Substitutions in a nanobody designed against the DNA polymerase III alpha subunit

The target was the DNA polymerase III alpha subunit from Oscillospiraceae, possibly a single domain of it.

Target sequence: MMLDKLPGTALDFDERGASNAFSVIAPILDATGGLTLSQLATLTGLEGSTIQNWIKRGWVAPTVGKKYGERQVVRIMLINILRGTIKLEDIARLMEYINGEVDDLSDDIMHDTELYNLMCQMLTAMTRDNLHSREEIDEEIEKRLDRSFEGENRKRLRRVLLIMILGYRASYYRRMAENEFAELEYEY

Starting nanobody, numbered sequentially: QVKLEESGGGSVQTGGSLRLTCAASGRLSRDYIMGWFRQAPGKEREFVSGIEWELGSTGYADSVKGRFTISRDNAKNTVDLQMNSLKPEDTAIYYCAALVFLREGTYRGVLLYWGQGTQVTVSS

Predicted structure:
């Protein structure tokens, strides 16, 4: 089961309650002003100092006040998904890549929450349908991207989603191998 | 292990009021967010209101602001939803939910609990 947790978190994924993976948490964040550092660390499995360091380095937008809103939470979840496979500096560059050209009015790309939800929907579908090849992943991306995305923006989104999906899968299989190795130690 | 039990549902006429109560039993940590969701026939479950433990901060969906009030009683481990000026559009099954952040020894986890739901019906 590739999706037993909400990706990037320690929260059990409830297939009954979420057509969009973040849809359970987002309204709570909006309504209560966000999560505390302790809550976010618990949700992600990260140390609080790690989260604070990512903000200090500029990889996550700074908070206004003591709580972490949707912007911070989603970005941290995205980094957490990929950091087992892709270097943190490269993850930051990947996120910047989808922002398009600076001087182009059409360079507004996809917000992190939409990107996260789309990735989770694709991972769910690909797991259900046992899709593995790069060609099958590309086809799933094309099926899910809104047709209003065109030109360079669409090309960048496709590339980022492909990298994110491959990165998630690589991290998943790495954890499986590590778990199997740990089983050998207990059998000793 | 937390169990959530809703009460206070029923039928009222438009303009009426109801008070829902959610009682939590079991190992409830001091770090949680509790609230209410609702689901009308043929629609997706939607957020209604929430309240968090430490500061008591509250939030409401736009559709219920000014009409619904969430409150808590930490001694009784209950959360209430006072629903005033009810409309037919408020007809739904109302679910209590708790998002619990556990930090016990080496265990770290986030758990989402749901109640069984209580029917609220608002007639014209």
């Amino acid at each position: 089961m590739m999706l037993d947790k909400l990706p990037g978190t320690a929260l059990d994924f409830d297939e009954r309650g979420a057509s969009n993976a973040f849809s359970v948490i987002a309204p709570i964040l909006d309504a209560t002003g966000g999560l505390t550092l302790s809550q976010l660390a618990t949700l992600t499995g990260l140390e609080g100092s790690t989260i604070q360091n990512w903000i200090k380095r500029g990889w996550v937008a700074p908070t206004v006040g003591k709580k972490y809103g949707e912007r911070q939470v989603v970005r941290i979840m995205l980094i957490n998904i990929l950091r087992g496979t892709i270097k943190l500096e490269d993850i930051a560059r990947l996120m910047e890549y989808i922002n398009g050209e600076v001087d182009d009015l059409s360079d507004d790309i996809m917000h992190d929450t939409e990107l996260y939800n789309l990735m989770c929907q694709m991972l769910t579908a690909m797991t259900r349908d046992n899709l593995h090849s790069r060609e099958e992943i590309d086809e799933e991306i094309e099926k899910r991207l809104d047709r209003s995305f065109e030109g360079e923006n669409r090309k960048r989104l496709r590339r980022v989603l492909l990298i994110m999906i491959l990165g998630y899968r690589a991290s998943y299989y790495r954890r499986m191998a590590e778990n199997e190795f740990a089983e050998l130690e207990y059998e000793y | 292990q937390v169990k959530l039990e809703e009460s206070g549902g029923g039928s009222v006429q438009t303009g009426g009021s109801l008070r829902l109560t959610c009682a939590a039993s079991g190992r409830l940590s001091r770090d949680y967010i509790m609230g209410w969701f609702r689901q009308a026939p043929g629609k997706e479950r939607e957020f209604v209101s929430g309240i968090e433990w430490e500061l008591g901060s509250t939030g409401y969906a736009d559709s219920v602001k000014g009409r619904f009030t969430i409150s808590r009683d930490n001694a009784k481990n209950t959360v209430d939803l006072q629903m005033n000026s009810l409309k037919p559009e408020d007809t739904a099954i109302y679910y209590c939910a708790a998002l619990v952040f556990l930090r016990e020894g080496t265990y770290r986890g986030v758990l989402l609990y749901w109640g069984q739901g209580t029917q609220v019906t608002v007639s014209s």

All structures and outcomes came from computational prediction, and binding was never measured.

1. The first candidate changed I to R at position 33 in CDR1, where isoleucine rested against target I28. Predicted binding was unchanged, and the starting design remained the reference. R33 kept that contact and hydrogen-bonded to target T32, Q39 and the G34 backbone. The cost of partly burying a charge may have offset these bonds.

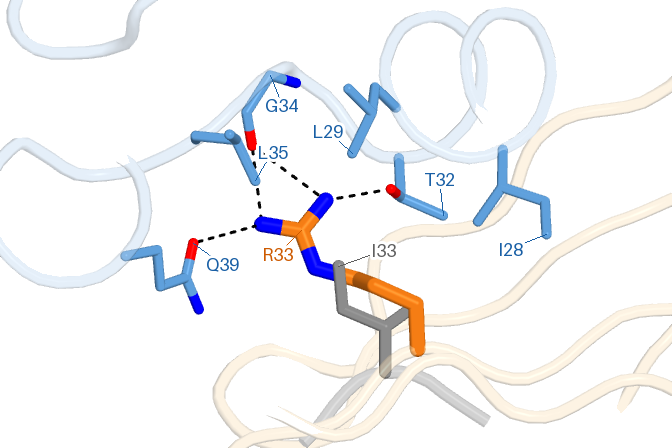
I to R at position 33, with the old side chain gray, the new one orange and target residues, including I28, T32 and Q39, blue. Each close-up shows one of several predicted models, with close polar atoms joined by dashes; the text counts only contacts that most of the models share.

2. In CDR2, E52 formed a salt bridge with target K67. Substituting E to D at position 52 was predicted to strengthen binding, and this candidate became the reference. D52 retained the bridge and lay against target T32, while binder G59 gained a backbone hydrogen bond with target A31. The shorter acid probably let CDR2 settle closer.

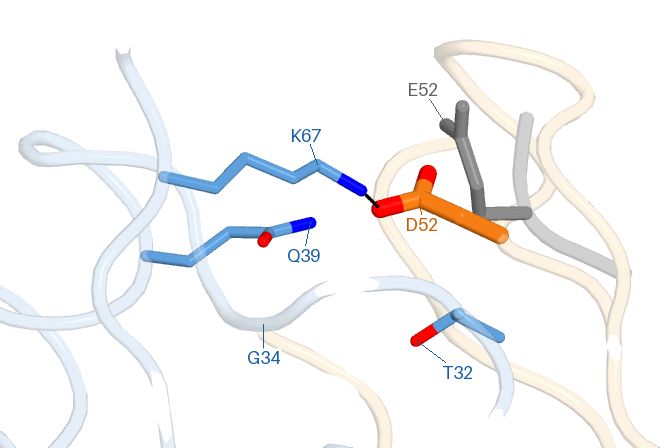
E to D at position 52, with target T32, Q39 and K67.

3. This candidate combined D to Q at position 31 (CDR1) with L to I at position 112 (CDR3). D31 hydrogen-bonded to target Q39, and L112 grazed target L11 and V24. The pair was expected to reduce affinity and was dropped. Q31 bonded to target S38 instead, I112 leaned on target L11, and binder V110 gained a backbone bond with target A10. Losing the bond to Q39 may have mattered, but neither substitution was tested alone.

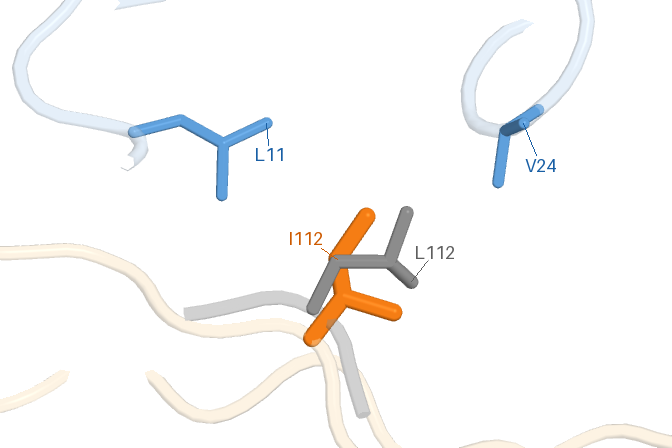
L to I at position 112, with target L11 and V24.

4. I to L at position 33 was paired with V to T at position 110 in CDR3. I33 contacted target I28, and V110 sat against target L11, T42 and L43. Predicted binding improved, and both were carried into the reference. L33 stayed on I28, while T110 kept L11 and L43 and hydrogen-bonded to the backbone of T42 and L43. Binder S57 and L112 also settled against target T32 and V24, respectively. Threonine plausibly suited this helix end by adding a hydroxyl to a valine-like shape, although its share of the gain was not isolated.

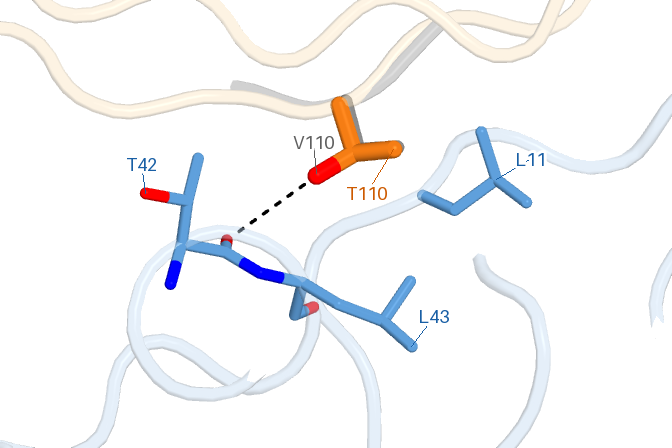
V to T at position 110, with target L11, T42 and L43.

5. G109 in CDR3 only brushed target T42. With G to S at position 109, predicted binding stayed level and the reference was kept. Serine made the same faint contact, so its hydroxyl apparently found no partner.

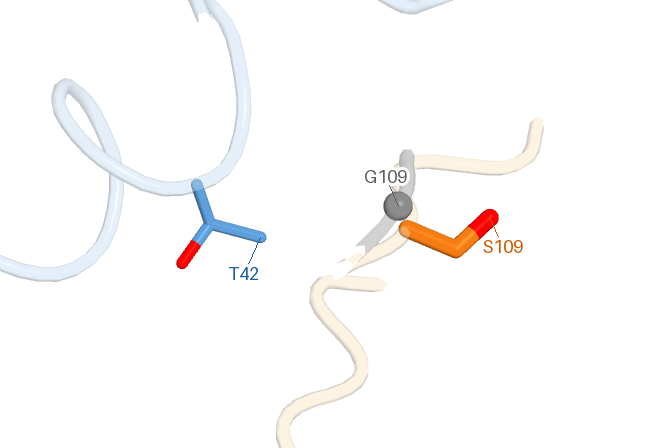
G to S at position 109, with target T42.

6. The substitutions were L to D at position 55 (CDR2) and L to K at position 111 (CDR3). L55 lightly touched target T36 and K67, and L111 lightly touched target L11. The candidate ranked higher and became the reference. D55 joined binder D52 in pairing with target K67, though D52 lost a hydrogen bond to target Q39. K111 only skimmed target L11 and D12. The added salt bridge was the likelier cause, but a lysine near the acidic D12 could also have helped.

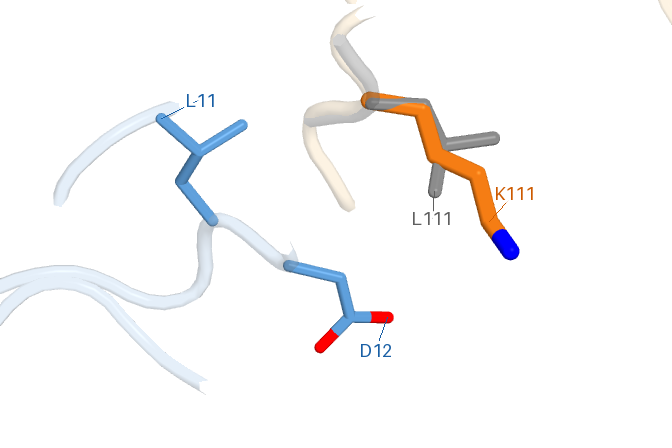
L to K at position 111, with target L11 and D12.

7. L to F at position 102 replaced a CDR3 residue in marginal contact with target T42. No change in affinity was expected, and leucine was retained. The ring's contact was equally marginal, suggesting that it had little surface within reach.

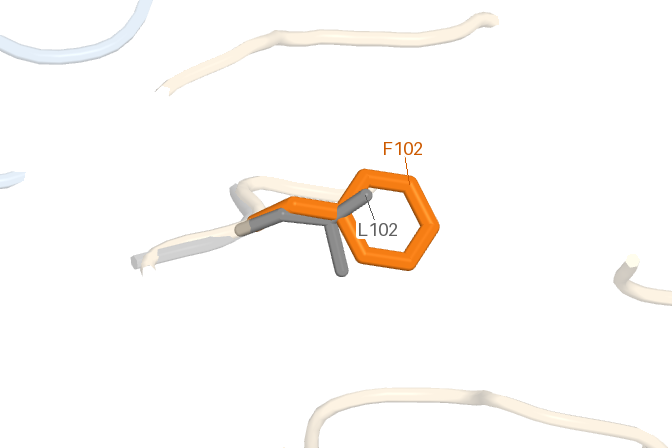
L to F at position 102, with no target residue close enough to be drawn.

8. E to T at position 54 (CDR2) accompanied R to K at position 108 (CDR3). E54 had no stable target contact, whereas R108 formed a salt bridge with target E47 and hydrogen-bonded to the backbone of target G45 and L46. The candidate ranked alongside the reference and was not adopted. T54 grazed target Q39, and K108 kept the L46 bond and lay against target T42. The lost salt bridge may have been too exposed to solvent to contribute much.

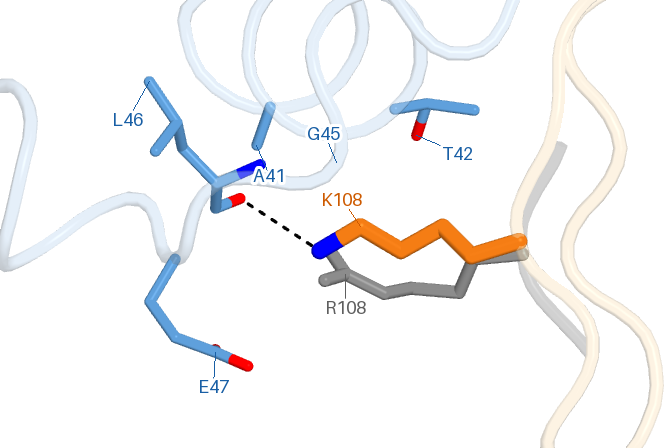
R to K at position 108, with target T42, G45, L46 and E47.

9. This candidate carried G to N at position 35 (CDR1) and L to F at position 99 (CDR3). G35 was just in reach of target I28, and L99 rested on target L11 and I25. Together they were predicted to impair binding severely, so both were discarded. N35 pressed against I28, F99 contacted target L11, V24 and I28, and binder D52 and S57 lost contact with target T32. Extra bulk around I28 may have pushed CDR2 away, and either substitution could have been responsible.

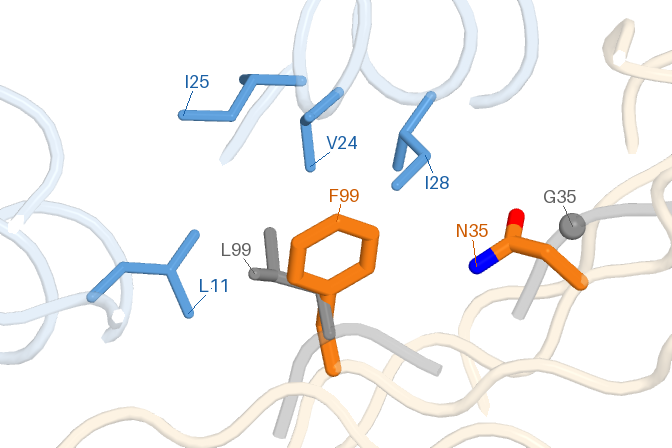
L to F at position 99 and G to N at position 35, with target L11, V24, I25 and I28.

10. R to V at position 103 in CDR3 was combined with G to T at position 109. R103 hydrogen-bonded to target S38 and T42, which G109 also brushed. Predicted binding was essentially unchanged, and the reference stood. V103 only grazed T42, T109 grazed target A10 and T42, and binder F101 gained contact with target L35. Either the arginine's bonds added little or the new contacts compensated.

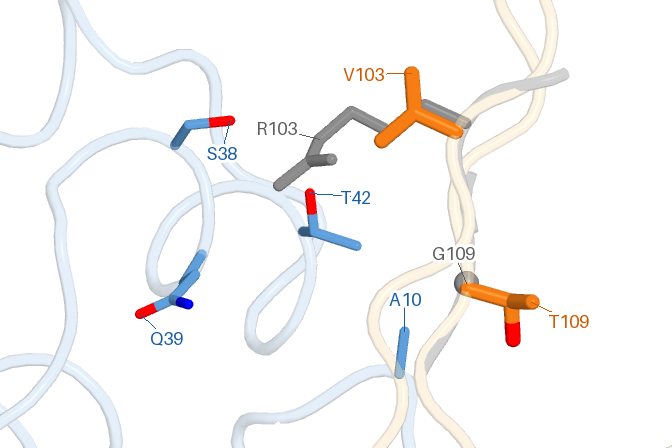
R to V at position 103 and G to T at position 109, with target A10, S38, Q39 and T42.

11. M to A at position 34 (CDR1) was tested with R to K at position 108. M34 had slight contact with target I28, and R108 engaged target G45, L46 and E47. The pair left expected affinity about the same and was set aside. A34 still skimmed I28, while K108 made only faint contacts with target A41, T42 and L46. As in candidate 8, the arginine's polar bonds appeared dispensable.

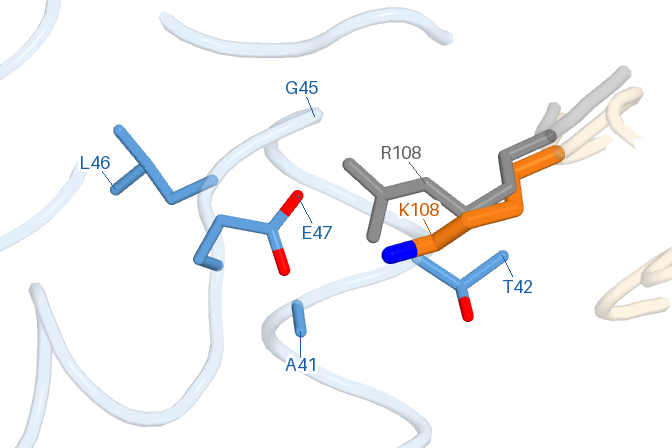
R to K at position 108, with target A41, T42, G45, L46 and E47.

12. T58 in CDR2 lay at the fringe of target A31. Substituting T to S at position 58 did not alter the ranking, and the reference was kept. Serine made the same light contact, so the methyl group probably contributed little.

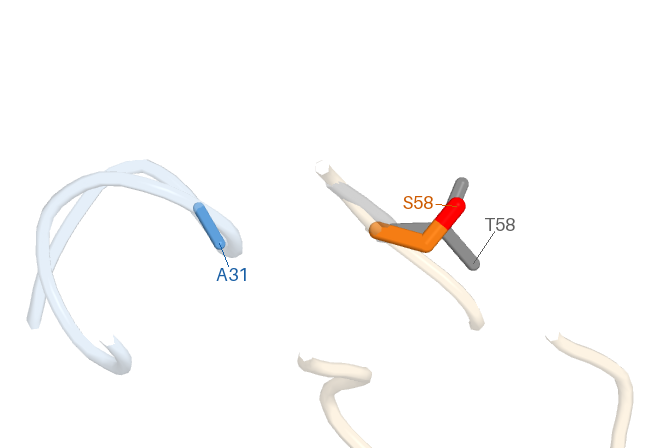
T to S at position 58, with target A31.

13. L to I at position 28 (CDR1) was paired with G to T at position 109. L28 had no consistent target contact, and G109 brushed target T42. Predicted binding held steady, and neither was adopted. Binder I28 likewise stayed clear of the target, while T109 hydrogen-bonded to the backbone of target A10. That bond may have merely replaced one to water.

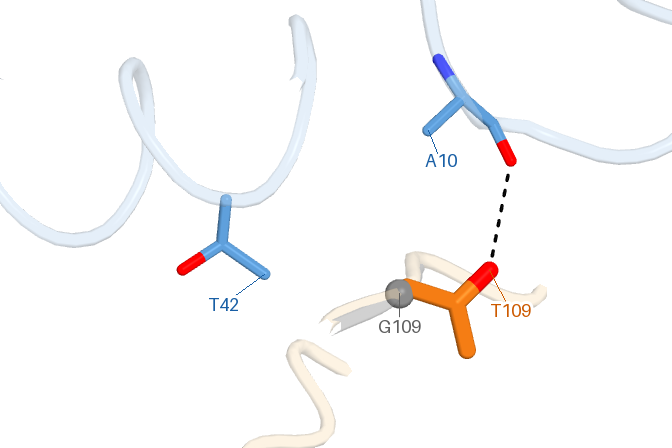
G to T at position 109, with target A10 and T42.

14. The substitutions were D to L at position 52 and F to H at position 101 (CDR3). D52 contacted target T32 and paired with target K67, while F101 covered target Q39 and T42. The candidate was predicted to weaken binding greatly and was rejected. L52 kept only T32, H101 kept only T42, and the nanobody shifted. Binder Y107 and T110 formed new hydrogen bonds around target A10 and D12, but binder D31, G59 and L99 lost their hold on target Q39, A31 and I25, respectively. Removing the charge, making the ring smaller and more polar, or both, probably unseated the original pose.

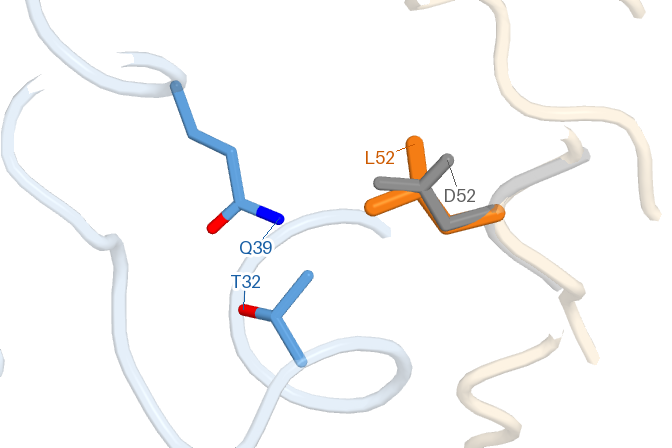
D to L at position 52, with target T32 and Q39 and the old binder overlaid on the new pose.

15. E to T at position 54 was combined with G to T at position 109. E54 lacked a stable partner, and G109 lightly touched target T42. The candidate ranked level with the reference, which was retained. T54 grazed target Q39, and T109 again bonded to the backbone of target A10. Both positions seemed too peripheral for these changes to matter.

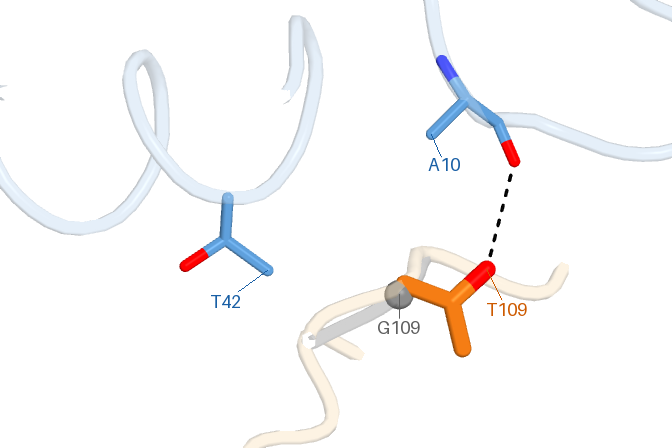
G to T at position 109, with target A10 and T42.

16. L to Y at position 99 accompanied T to L at position 110. L99 rested on target L11 and I25, and T110 contacted target L11 and L43 while bonding to the backbone of T42 and L43. Predicted binding was sharply reduced, and the reference was kept. Y99 contacted target I25 and I28 and bonded to the backbone of target V24, while L110 kept only nonpolar contacts. Binder framework residues F37 and W114 lost V24, and F37 also lost I28. As in candidate 9, a ring at position 99 may have crowded this patch, though the missing threonine hydroxyl could also have contributed.

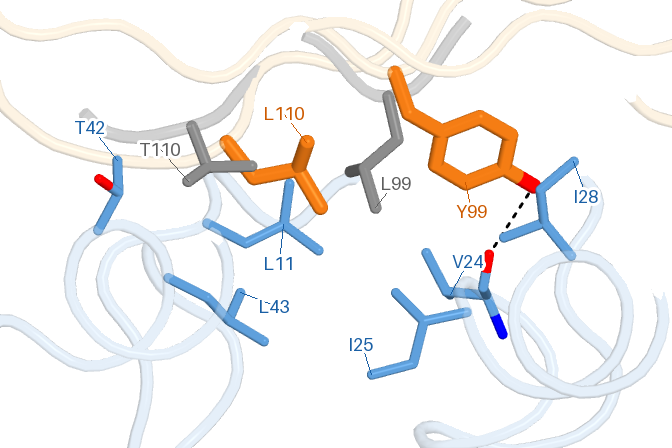
T to L at position 110 and L to Y at position 99, with target L11, V24, I25, I28, T42 and L43.

Candidate 6 was the best design, ranking far higher than the start with a confidently predicted interface. It carried L33, D52, D55, T110 and K111.

Final sequence: QVKLEESGGGSVQTGGSLRLTCAASGRLSRDYLMGWFRQAPGKEREFVSGIDWEDGSTGYADSVKGRFTISRDNAKNTVDLQMNSLKPEDTAIYYCAALVFLREGTYRGTKLYWGQGTQVTVSS

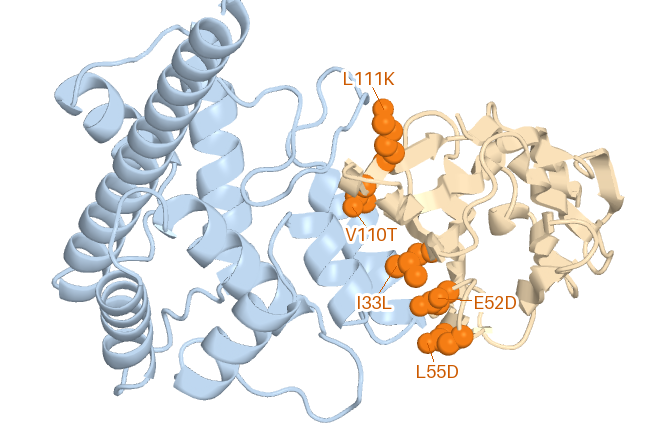
The final complex, with the target pale blue, the binder pale orange and side chains that differ from the start as orange spheres.

Overall, the predictions favored close nonpolar coverage of target L11, V24, I25, P27 and I28, supplied by binder L33, L99 and L112 and the framework aromatics F37, F47 and W114. Around target K67 they favored short acids at binder positions 52 and 55, with the binder G59 backbone bonded to target A31. Along the target helix from S38 to L43, the favored design used D31 to bond to Q39, F101 to cover Q39 and T42, and a small hydroxyl-bearing residue, T110, to reach the backbone. Binder positions 58, 102, 103, 108 and 109 tolerated the substitutions tried, and added hydrogen bonds did not reliably improve the ranking. The changes to avoid, each seen only within a pair, were chiefly an aromatic ring at position 99, added bulk at 35 or 110, loss of the acid at 31 or 52, and histidine at 101.